# Side-chain mutations in a nanobody designed against carboxymethylenebutenolidase

The target was carboxymethylenebutenolidase from Tolypocladium, possibly a single domain of it, with the sequence: MDDYRPNRTSTTFRRNPPDTALHPLSRTVGPDRVVDEFIFTCTHTLPIPWLLPGIPASRRKLQIPMVAVVNVRGDRLYHEHIWWDQATALRQAGVLPTHVASPEGGMVKLPVAGAECAQLLVDKRPEGSNAMLDPGWADR

The starting nanobody, numbered sequentially along its chain, was: QVQLVESGGGLVQAGGSLRLSCAASGSTSMIVRMGWYRQAPGKQRELVAAIDTVLPPNYADSVKGRFTLSRDNAKNTVYLQMNSLKPEDTAVYYCNVRTLFDYWGQGTQVTVSS

Here is the predicted structure of the unmutated complex.
Amino acid sequence: MDDYRPNRTSTTFRRNPPDTALHPLSRTVGPDRVVDEFIFTCTHTLPIPWLLPGIPASRRKLQIPMVAVVNVRGDRLYHEHIWWDQATALRQAGVLPTHVASPEGGMVKLPVAGAECAQLLVDKRPEGSNAMLDPGWADR
Amino acid sequence: QVQLVESGGGLVQAGGSLRLSCAASGSTSMIVRMGWYRQAPGKQRELVAAIDTVLPPNYADSVKGRFTLSRDNAKNTVYLQMNSLKPEDTAVYYCNVRTLFDYWGQGTQVTVSS
């Protein structure tokens, strides 16, 4: 099939929702690699094992900031490392609770942004990027 | 979301030449690799030639010295110049473009007659 298949430490996308799109933010090119910053978007209409393993299609919109590091070697080896915040993926898919039990009793609000994290990167004039530092954020 | 337009296939006599082209459009700024694969009847699809953002083109051993892959970055287009064609080069040739996802053309037939 494809001689440039990544090894198991890189991400290969076999099947994604049909409306999947990548929205580039920046690219840095080094001597043996490319670093892309981007937003991954889709409607979660089918399971996505590389992103949300074991999570059924939530039918929710996903907007996840990601960074990909693509290493290229002249012998056809091709390594990809993708970084993203898994908490926002779980929150946006609707499976991460807003609060969890505290060891001291009571509930703690999880400091996890939803899709607004992607919108702040796209807007380029991000208001509220430090909203979780505001007094009373946890009571909202 | 990358769209591919392939062209250049056809019928040619052994020893002849063909030039394939593949133009990518859409979200092309994230392309990391472009290239050509081929599939002969009853065989597996195999790499012919590929070029990435960083390194020079890579070729299958069976085509080295006869095929040349080039890229026009302004047009996001790759070209496969195929010289000294042999009957064993007969196959459907597929353009492949990679971002985080693989995009494939519909394929173009190349037939090399004896």
């Amino acid at each position: 099939m494809d001689d440039y298949r990544p090894n198991r430490t890189s991400t290969t996308f076999r099947r994604n929702p049909p409306d999947t799109a990548l929205h580039p933010l920046s690219r840095t090119v080094g001597p043996d690699r490319v670093v892309d910053e981007f937003i991954f978007t889709c409607t979660h209409t089918l399971p996505i094992p590389w992103l949300l393993p074991g999570i059924p299609a939530s039918r929710r919109k996903l907007q996840i900031p990601m960074v990909a590091v693509v290493n290229v070697r002249g012998d056809r080896l091709y390594h990809e490392h993708i970084w993203w915040d898994q908490a926002t993926a779980l929150r946006q898919a609707g499976v991460l609770p807003t609060h969890v039990a505290s060891p001291e009793g009571g509930m703690v609000k999880l400091p996890v942004a939803g899709a607004e994290c992607a919108q702040l990167l796209v807007d380029k004039r991000p208001e509220g990027s430090n909203a979780m530092l505001d007094p009373g954020w946890a009571d909202r | 979301q990358v769209q591919l337009v392939e062209s250049g296939g056809g019928l040619v006599q052994a020893g002849g030449s063909l030039r394939l082209s593949c133009a990518a459009s859409g979200s092309t700024s994230m392309i990391v690799r472009m290239g050509w694969y081929r599939q002969a009847p009853g065989k597996q699809r195999e790499l012919v030639a590929a070029i990435d953002t960083v390194l020079p083109p890579n070729y299958a051993d069976s085509v080295k010295g006869r095929f040349t892959l080039s890229r026009d970055n302004a047009k996001n287009t790759v070209y496969l110049q195929m010289n000294s064609l042999k009957p064993e080069d007969t196959a459907v040739y597929y353009c492949n473009v990679r971002t985080l996802f693989d995009y494939w053309g519909q394929g173009t037939q190349v037939t090399v007659s004896s």

All structures and binding effects described here were computed, and however reasonable they appear, none was measured.

## A50M

The first candidate replaced A50, in the binder's CDR2, with methionine. The alanine had no consistent contact with the target. The modelled interaction was essentially unchanged, and the starting design remained the reference, the best design so far. Methionine found no lasting partner either, which suggested that added length here neither reached a useful surface nor got in the way.

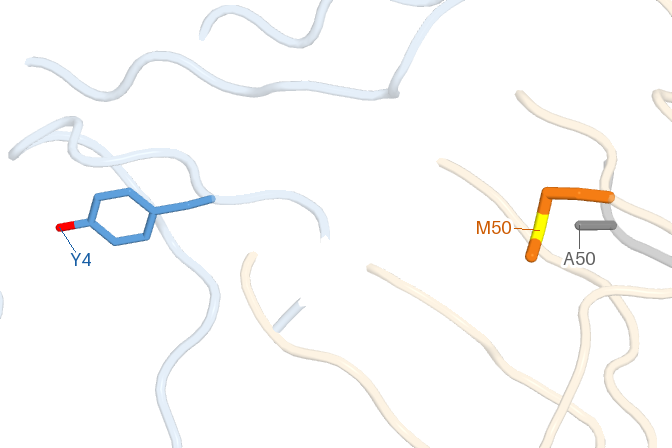
A50M is shown with target Y4, with the old side chain in gray, the new one in orange and the target in blue. Only one of the repeated predictions is pictured each time, with dashes for its possible hydrogen bonds; the description keeps to bonds found in a majority of the models.

## I31L

I31 of the binder's CDR1, which hydrogen-bonded through its backbone to target R27, was changed to its isomer leucine. This candidate scored below the reference and was set aside. The backbone bond survived, and binder R98 even gained a hydrogen bond to target Y78, so the contacts did not explain the decline. Isoleucine branches closer to the backbone than leucine does, and that shape may have helped to support the loop.

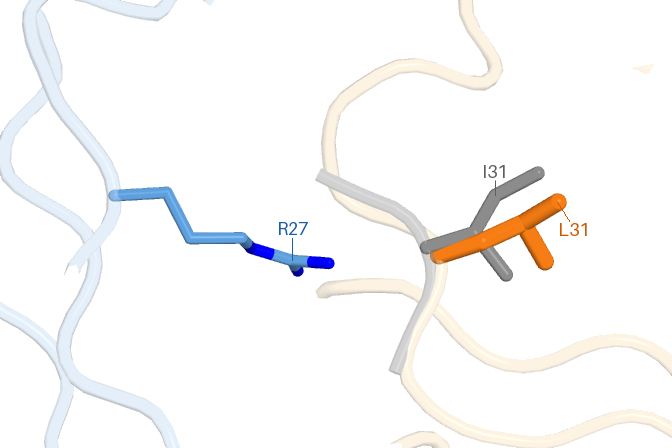
The I31L mutation is shown with target R27.

## N58F

In CDR2, the binder's N58 only grazed target G74. Its replacement by phenylalanine was predicted to strengthen binding, and this candidate became the reference. The ring lay against G74 and D75 in a target loop, and the binder's framework residue L47 also came to rest on D75. Glycine leaves its backbone exposed, and a broad, flat ring probably covered that surface better than a short amide could.

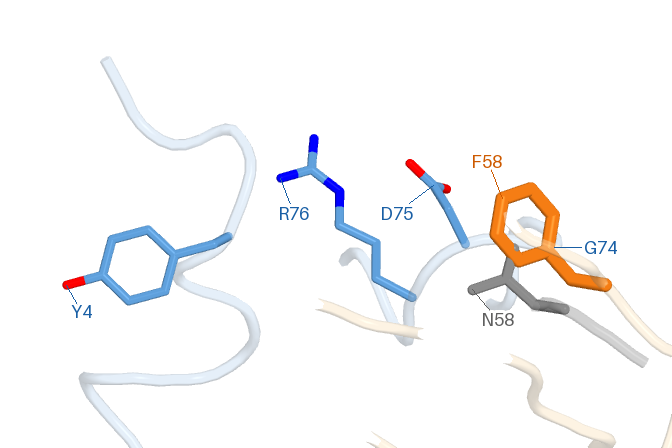
The N58F mutation is shown with target Y4, G74, D75 and R76.

## F58M

The binder's new F58, resting on target G74 and D75, was next exchanged for methionine. The calculation disfavored the mutation, so phenylalanine was kept. Methionine reached the same target residues, and binder R98 picked up target Y78, but binder L47 left D75, and binder V32 and R33 lost touch with target L77. Hydrophobicity alone thus seemed insufficient: the rigid ring may have organized the neighboring contacts in a way that a flexible chain did not.

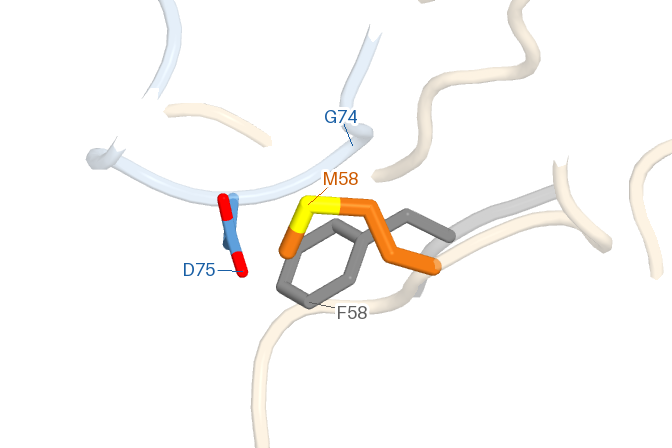
The F58M mutation is shown with target G74 and D75.

## R98G

R98, in the binder's CDR3, leaned on target L77 and formed a salt bridge with target E80. Mutating it to glycine removed the side chain altogether. The candidate scored level with the reference, which was retained. Glycine made no persistent contact, implying that the arginine had contributed little overall. A salt bridge can be worth less than it looks, because both charges must shed water and a long side chain must give up mobility.

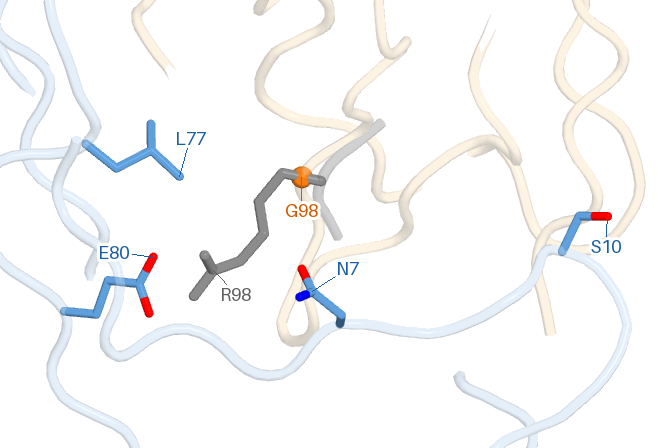
The R98G mutation is shown with target N7, S10, L77 and E80.

## I31Q

Polar glutamine was then tried in place of binder I31, whose link to the target was the backbone bond to R27. The modelled interaction got weaker, and isoleucine stayed. The bond again persisted, but contacts lapsed elsewhere, between binder R33, V54 and F58 and target L77, P31 and G74, respectively. Such scattered losses suggested that the side chain acted indirectly, perhaps by setting how CDR1 and the adjacent CDR2 met the target.

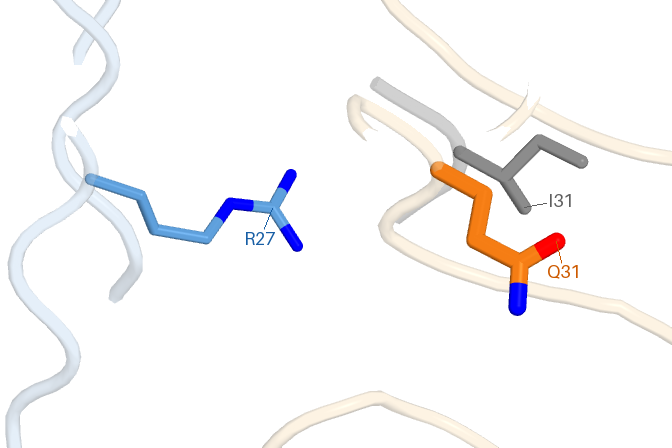
The I31Q mutation is shown with target R27.

## R98P

Another candidate put proline in place of binder R98, the partner of target L77 and E80. This was predicted to destabilize the complex and was not carried forward. Proline touched target Y4 and L77, while binder V32 moved from target L77 to V70 and binder L100 lost target L22. Since glycine had also given up the salt bridge, with no evident penalty, the likelier cause was proline's constrained backbone altering the path of CDR3.

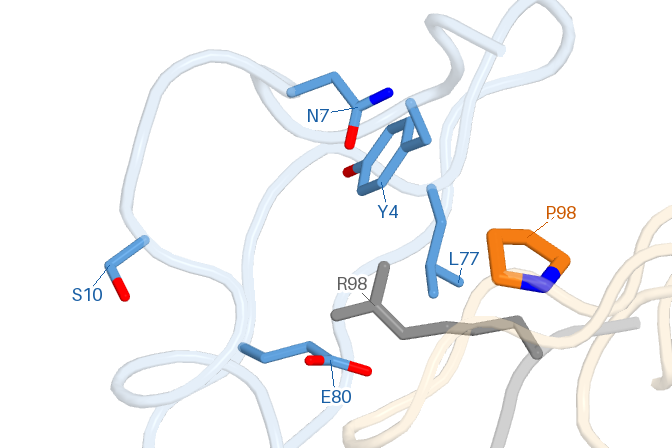
The R98P mutation is shown with target Y4, N7, S10, L77 and E80.

## F101K

F101 of the binder's CDR3 was nestled against target N16, L22, F40 and W50. With lysine in its place, the candidate scored far below the reference and was dropped. No reliable binding arrangement emerged, so new contacts could not be assigned. The ring's surroundings had been largely nonpolar and aromatic, and a narrow chain ending in a charge presumably suited them poorly.

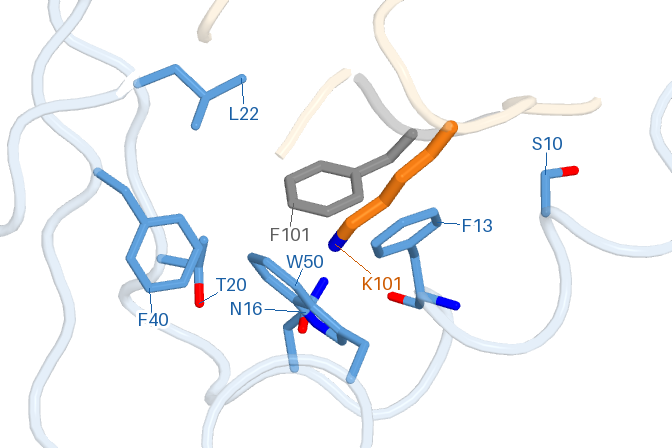
F101K, laid onto the reference's pose, is shown with target S10, F13, N16, T20, L22, F40 and W50.

## F101R

Arginine was also tested at binder F101, in the same patch of target N16, L22, F40 and W50. Binding was predicted to weaken sharply, and the reference stood. Once more the nanobody could not be placed with confidence. Arginine's flat guanidinium group can stack on aromatic rings, but that apparently did not compensate for trading a hydrophobic ring for a charge.

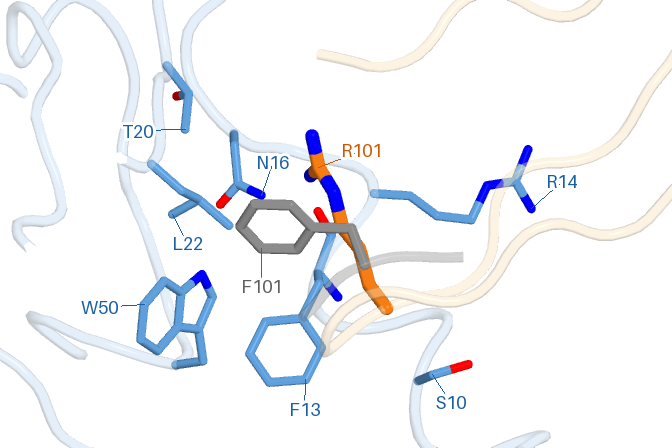
F101R, laid onto the reference's pose, is shown with target S10, F13, R14, N16, T20, L22 and W50.

## M30W

The binder's M30, in CDR1, lay against target L22, D36 and F38, with its backbone hydrogen-bonded to R27. Substituting tryptophan was strongly disfavored by the calculation, and methionine was retained. The prediction gave no dependable pose from which to read contacts. These target residues lie on strands, which probably offered too little room or give for a large, rigid indole.

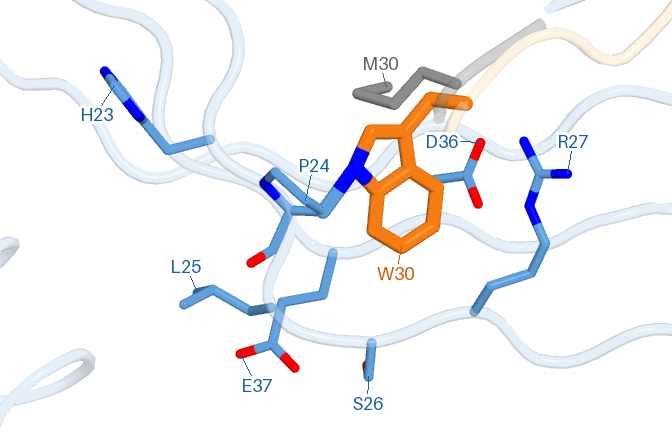
The M30W mutation is shown with target H23, P24, L25, S26, R27, D36 and E37.

## D52S

D52 in the binder's CDR2, which rested on target V72, was shortened to serine. The mutation was predicted to weaken binding and was discarded. Serine scarcely reached V72, and nearby binder V54 lost its contact with target P31. Although a carboxylate is not an obvious partner for valine, the aspartate may have supplied the necessary reach or helped to hold the CDR2 turn in shape.

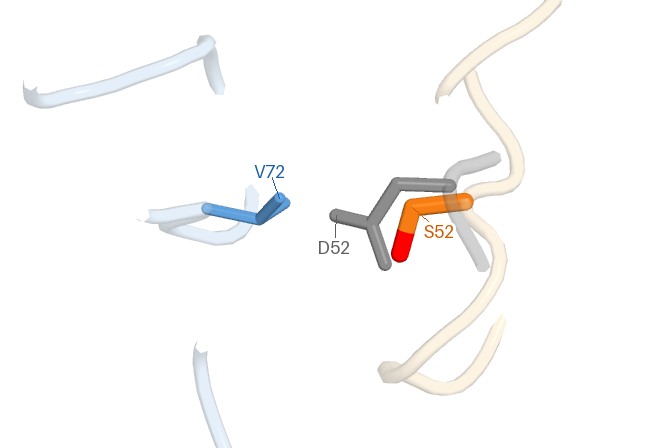
The D52S mutation is shown with target V72.

## V54K

Binder V54, also in CDR2, touched target P31 and V72 before being mutated to lysine. The resulting candidate scored below the reference, so valine was kept. Lysine contacted target V29 instead. Binder R33 exchanged its hydrogen bond to the backbone of target D75 for bonds to the backbones of G74 and R76, and both it and binder V32 lost target L77. The new polar contacts seemingly did not make up for the lost packing, and a compact nonpolar residue looked the better match for proline and valine.

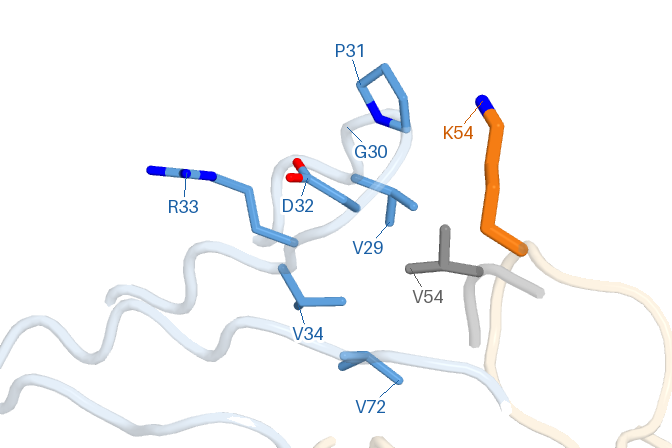
The V54K mutation is shown with target V29, G30, P31, D32, R33, V34 and V72.

## M30L

Leucine was next placed at binder M30, which faced target L22, D36 and F38 and bonded through its backbone to R27. The predicted stability of the complex hardly changed, and the reference kept its methionine. Leucine preserved all of these contacts and also touched target P24. Read alongside M30W, this suggested a site that accepted medium-sized hydrophobic side chains but had a limit on bulk.

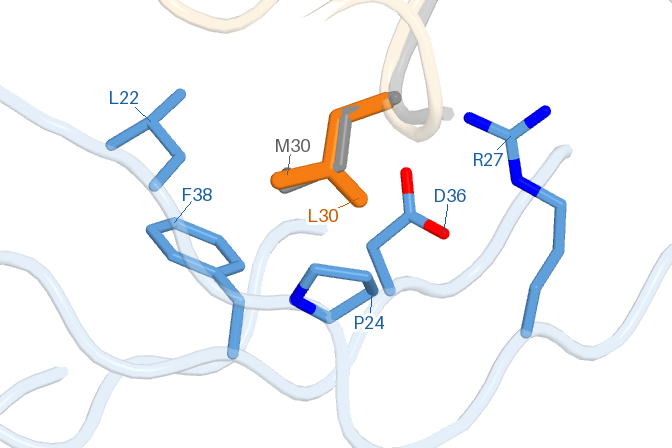
The M30L mutation is shown with target L22, P24, R27, D36 and F38.

## I31D

Aspartate brought a negative charge to the position of binder I31, whose backbone bonded to target R27. The modelled interaction became much weaker, and the candidate was rejected. The backbone bond held, but no salt bridge with R27 appeared, and the nanobody shifted on the target. Binder V32 gained target V70, while binder R33 lost its bond to the target's D75 backbone and binder F58 left G74. As with leucine and glutamine, a plausible reading was that isoleucine's shape supported the loop, with a charge being especially disruptive.

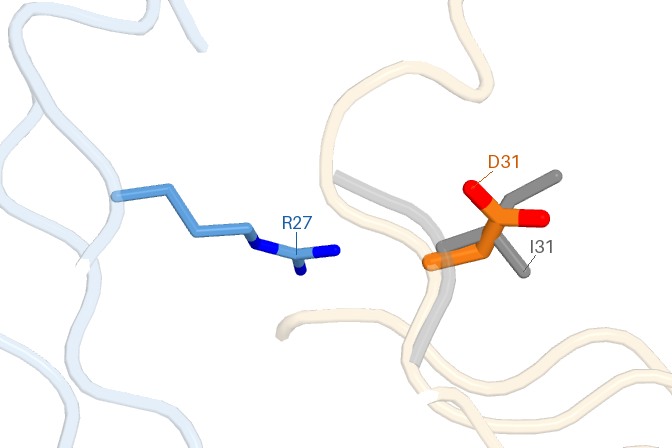
The I31D mutation is shown with target R27.

## R98D

Mutating binder R98 to aspartate reversed the charge of the residue that had touched target L77 and paired with E80. The calculation favored this candidate, and it became the reference. Aspartate hydrogen-bonded to target N7 and lay against N7, R8 and L77. Elsewhere in the binder, N96 reached target N7, the T99 backbone bonded to target R8, and R33 gained a bond to the backbone of target G74. In exchange, binder V32 lost target L77, and binder F101 lost target F40 and W50.

Because glycine had been neutral, removing arginine was unlikely to explain the gain by itself. A short, acidic side chain probably helped CDR3 settle against the target's arginine-bearing N-terminal loop.

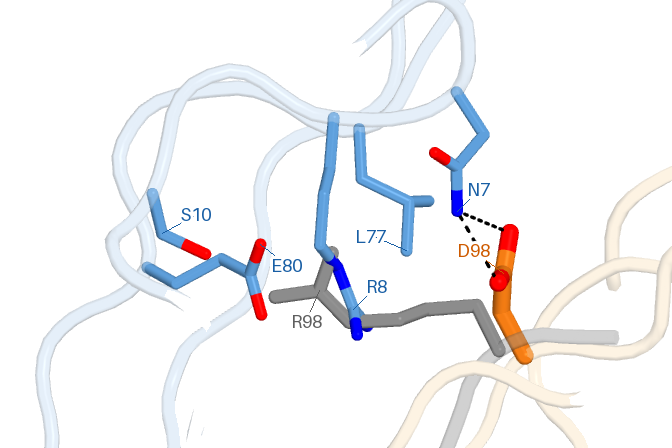
The R98D mutation is shown with target N7, R8, S10, L77 and E80.

## N58F with R98D

The best design overall carried N58F and R98D. It scored far above the starting nanobody, and its interface was predicted with confidence.

Its sequence was: QVQLVESGGGLVQAGGSLRLSCAASGSTSMIVRMGWYRQAPGKQRELVAAIDTVLPPFYADSVKGRFTLSRDNAKNTVYLQMNSLKPEDTAVYYCNVDTLFDYWGQGTQVTVSS

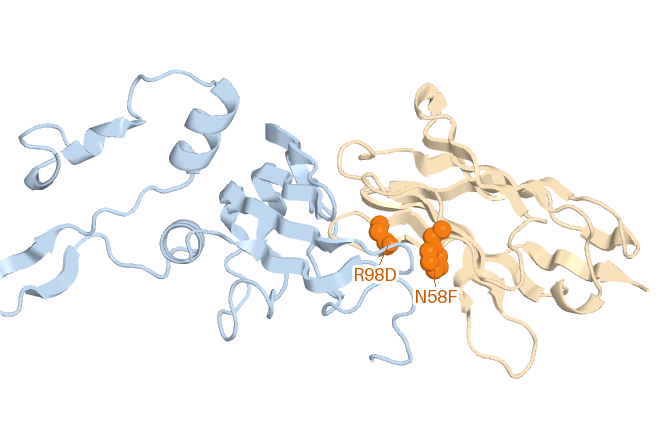
The whole final complex is shown with the target in pale blue, the binder in pale orange and the side chains that differ from the start as orange spheres.

## What the predictions favored against this target

The predictions favored hydrophobic binder residues over the target surface around L22 and F38. M30, L100 and F101 covered this area in the final model, with a medium-sized side chain such as methionine or leucine preferred at 30 and phenylalanine at 101. Beside them, the backbones of binder residues 30 and 31 bonded to target R27, and isoleucine outscored every alternative tried at 31.

In CDR2, the calculation preferred aspartate at 52 against target V72, compact valine at 54 against P31 and V72, and an aromatic ring at 58 over G74 and D75. At the target's N-terminal loop it favored a short acid at binder position 98, in a final model where binder D102 also formed salt bridges with target R5 and R8. The salt bridge to target E80 appeared dispensable, and methionine at binder position 50 added nothing.

The mutations most strongly disfavored were a positive charge at binder position 101, tryptophan at 30 and a negative charge at 31. At a smaller predicted cost, the others to avoid were leucine or glutamine at 31, serine at 52, lysine at 54, methionine in place of the ring at 58 and proline at 98.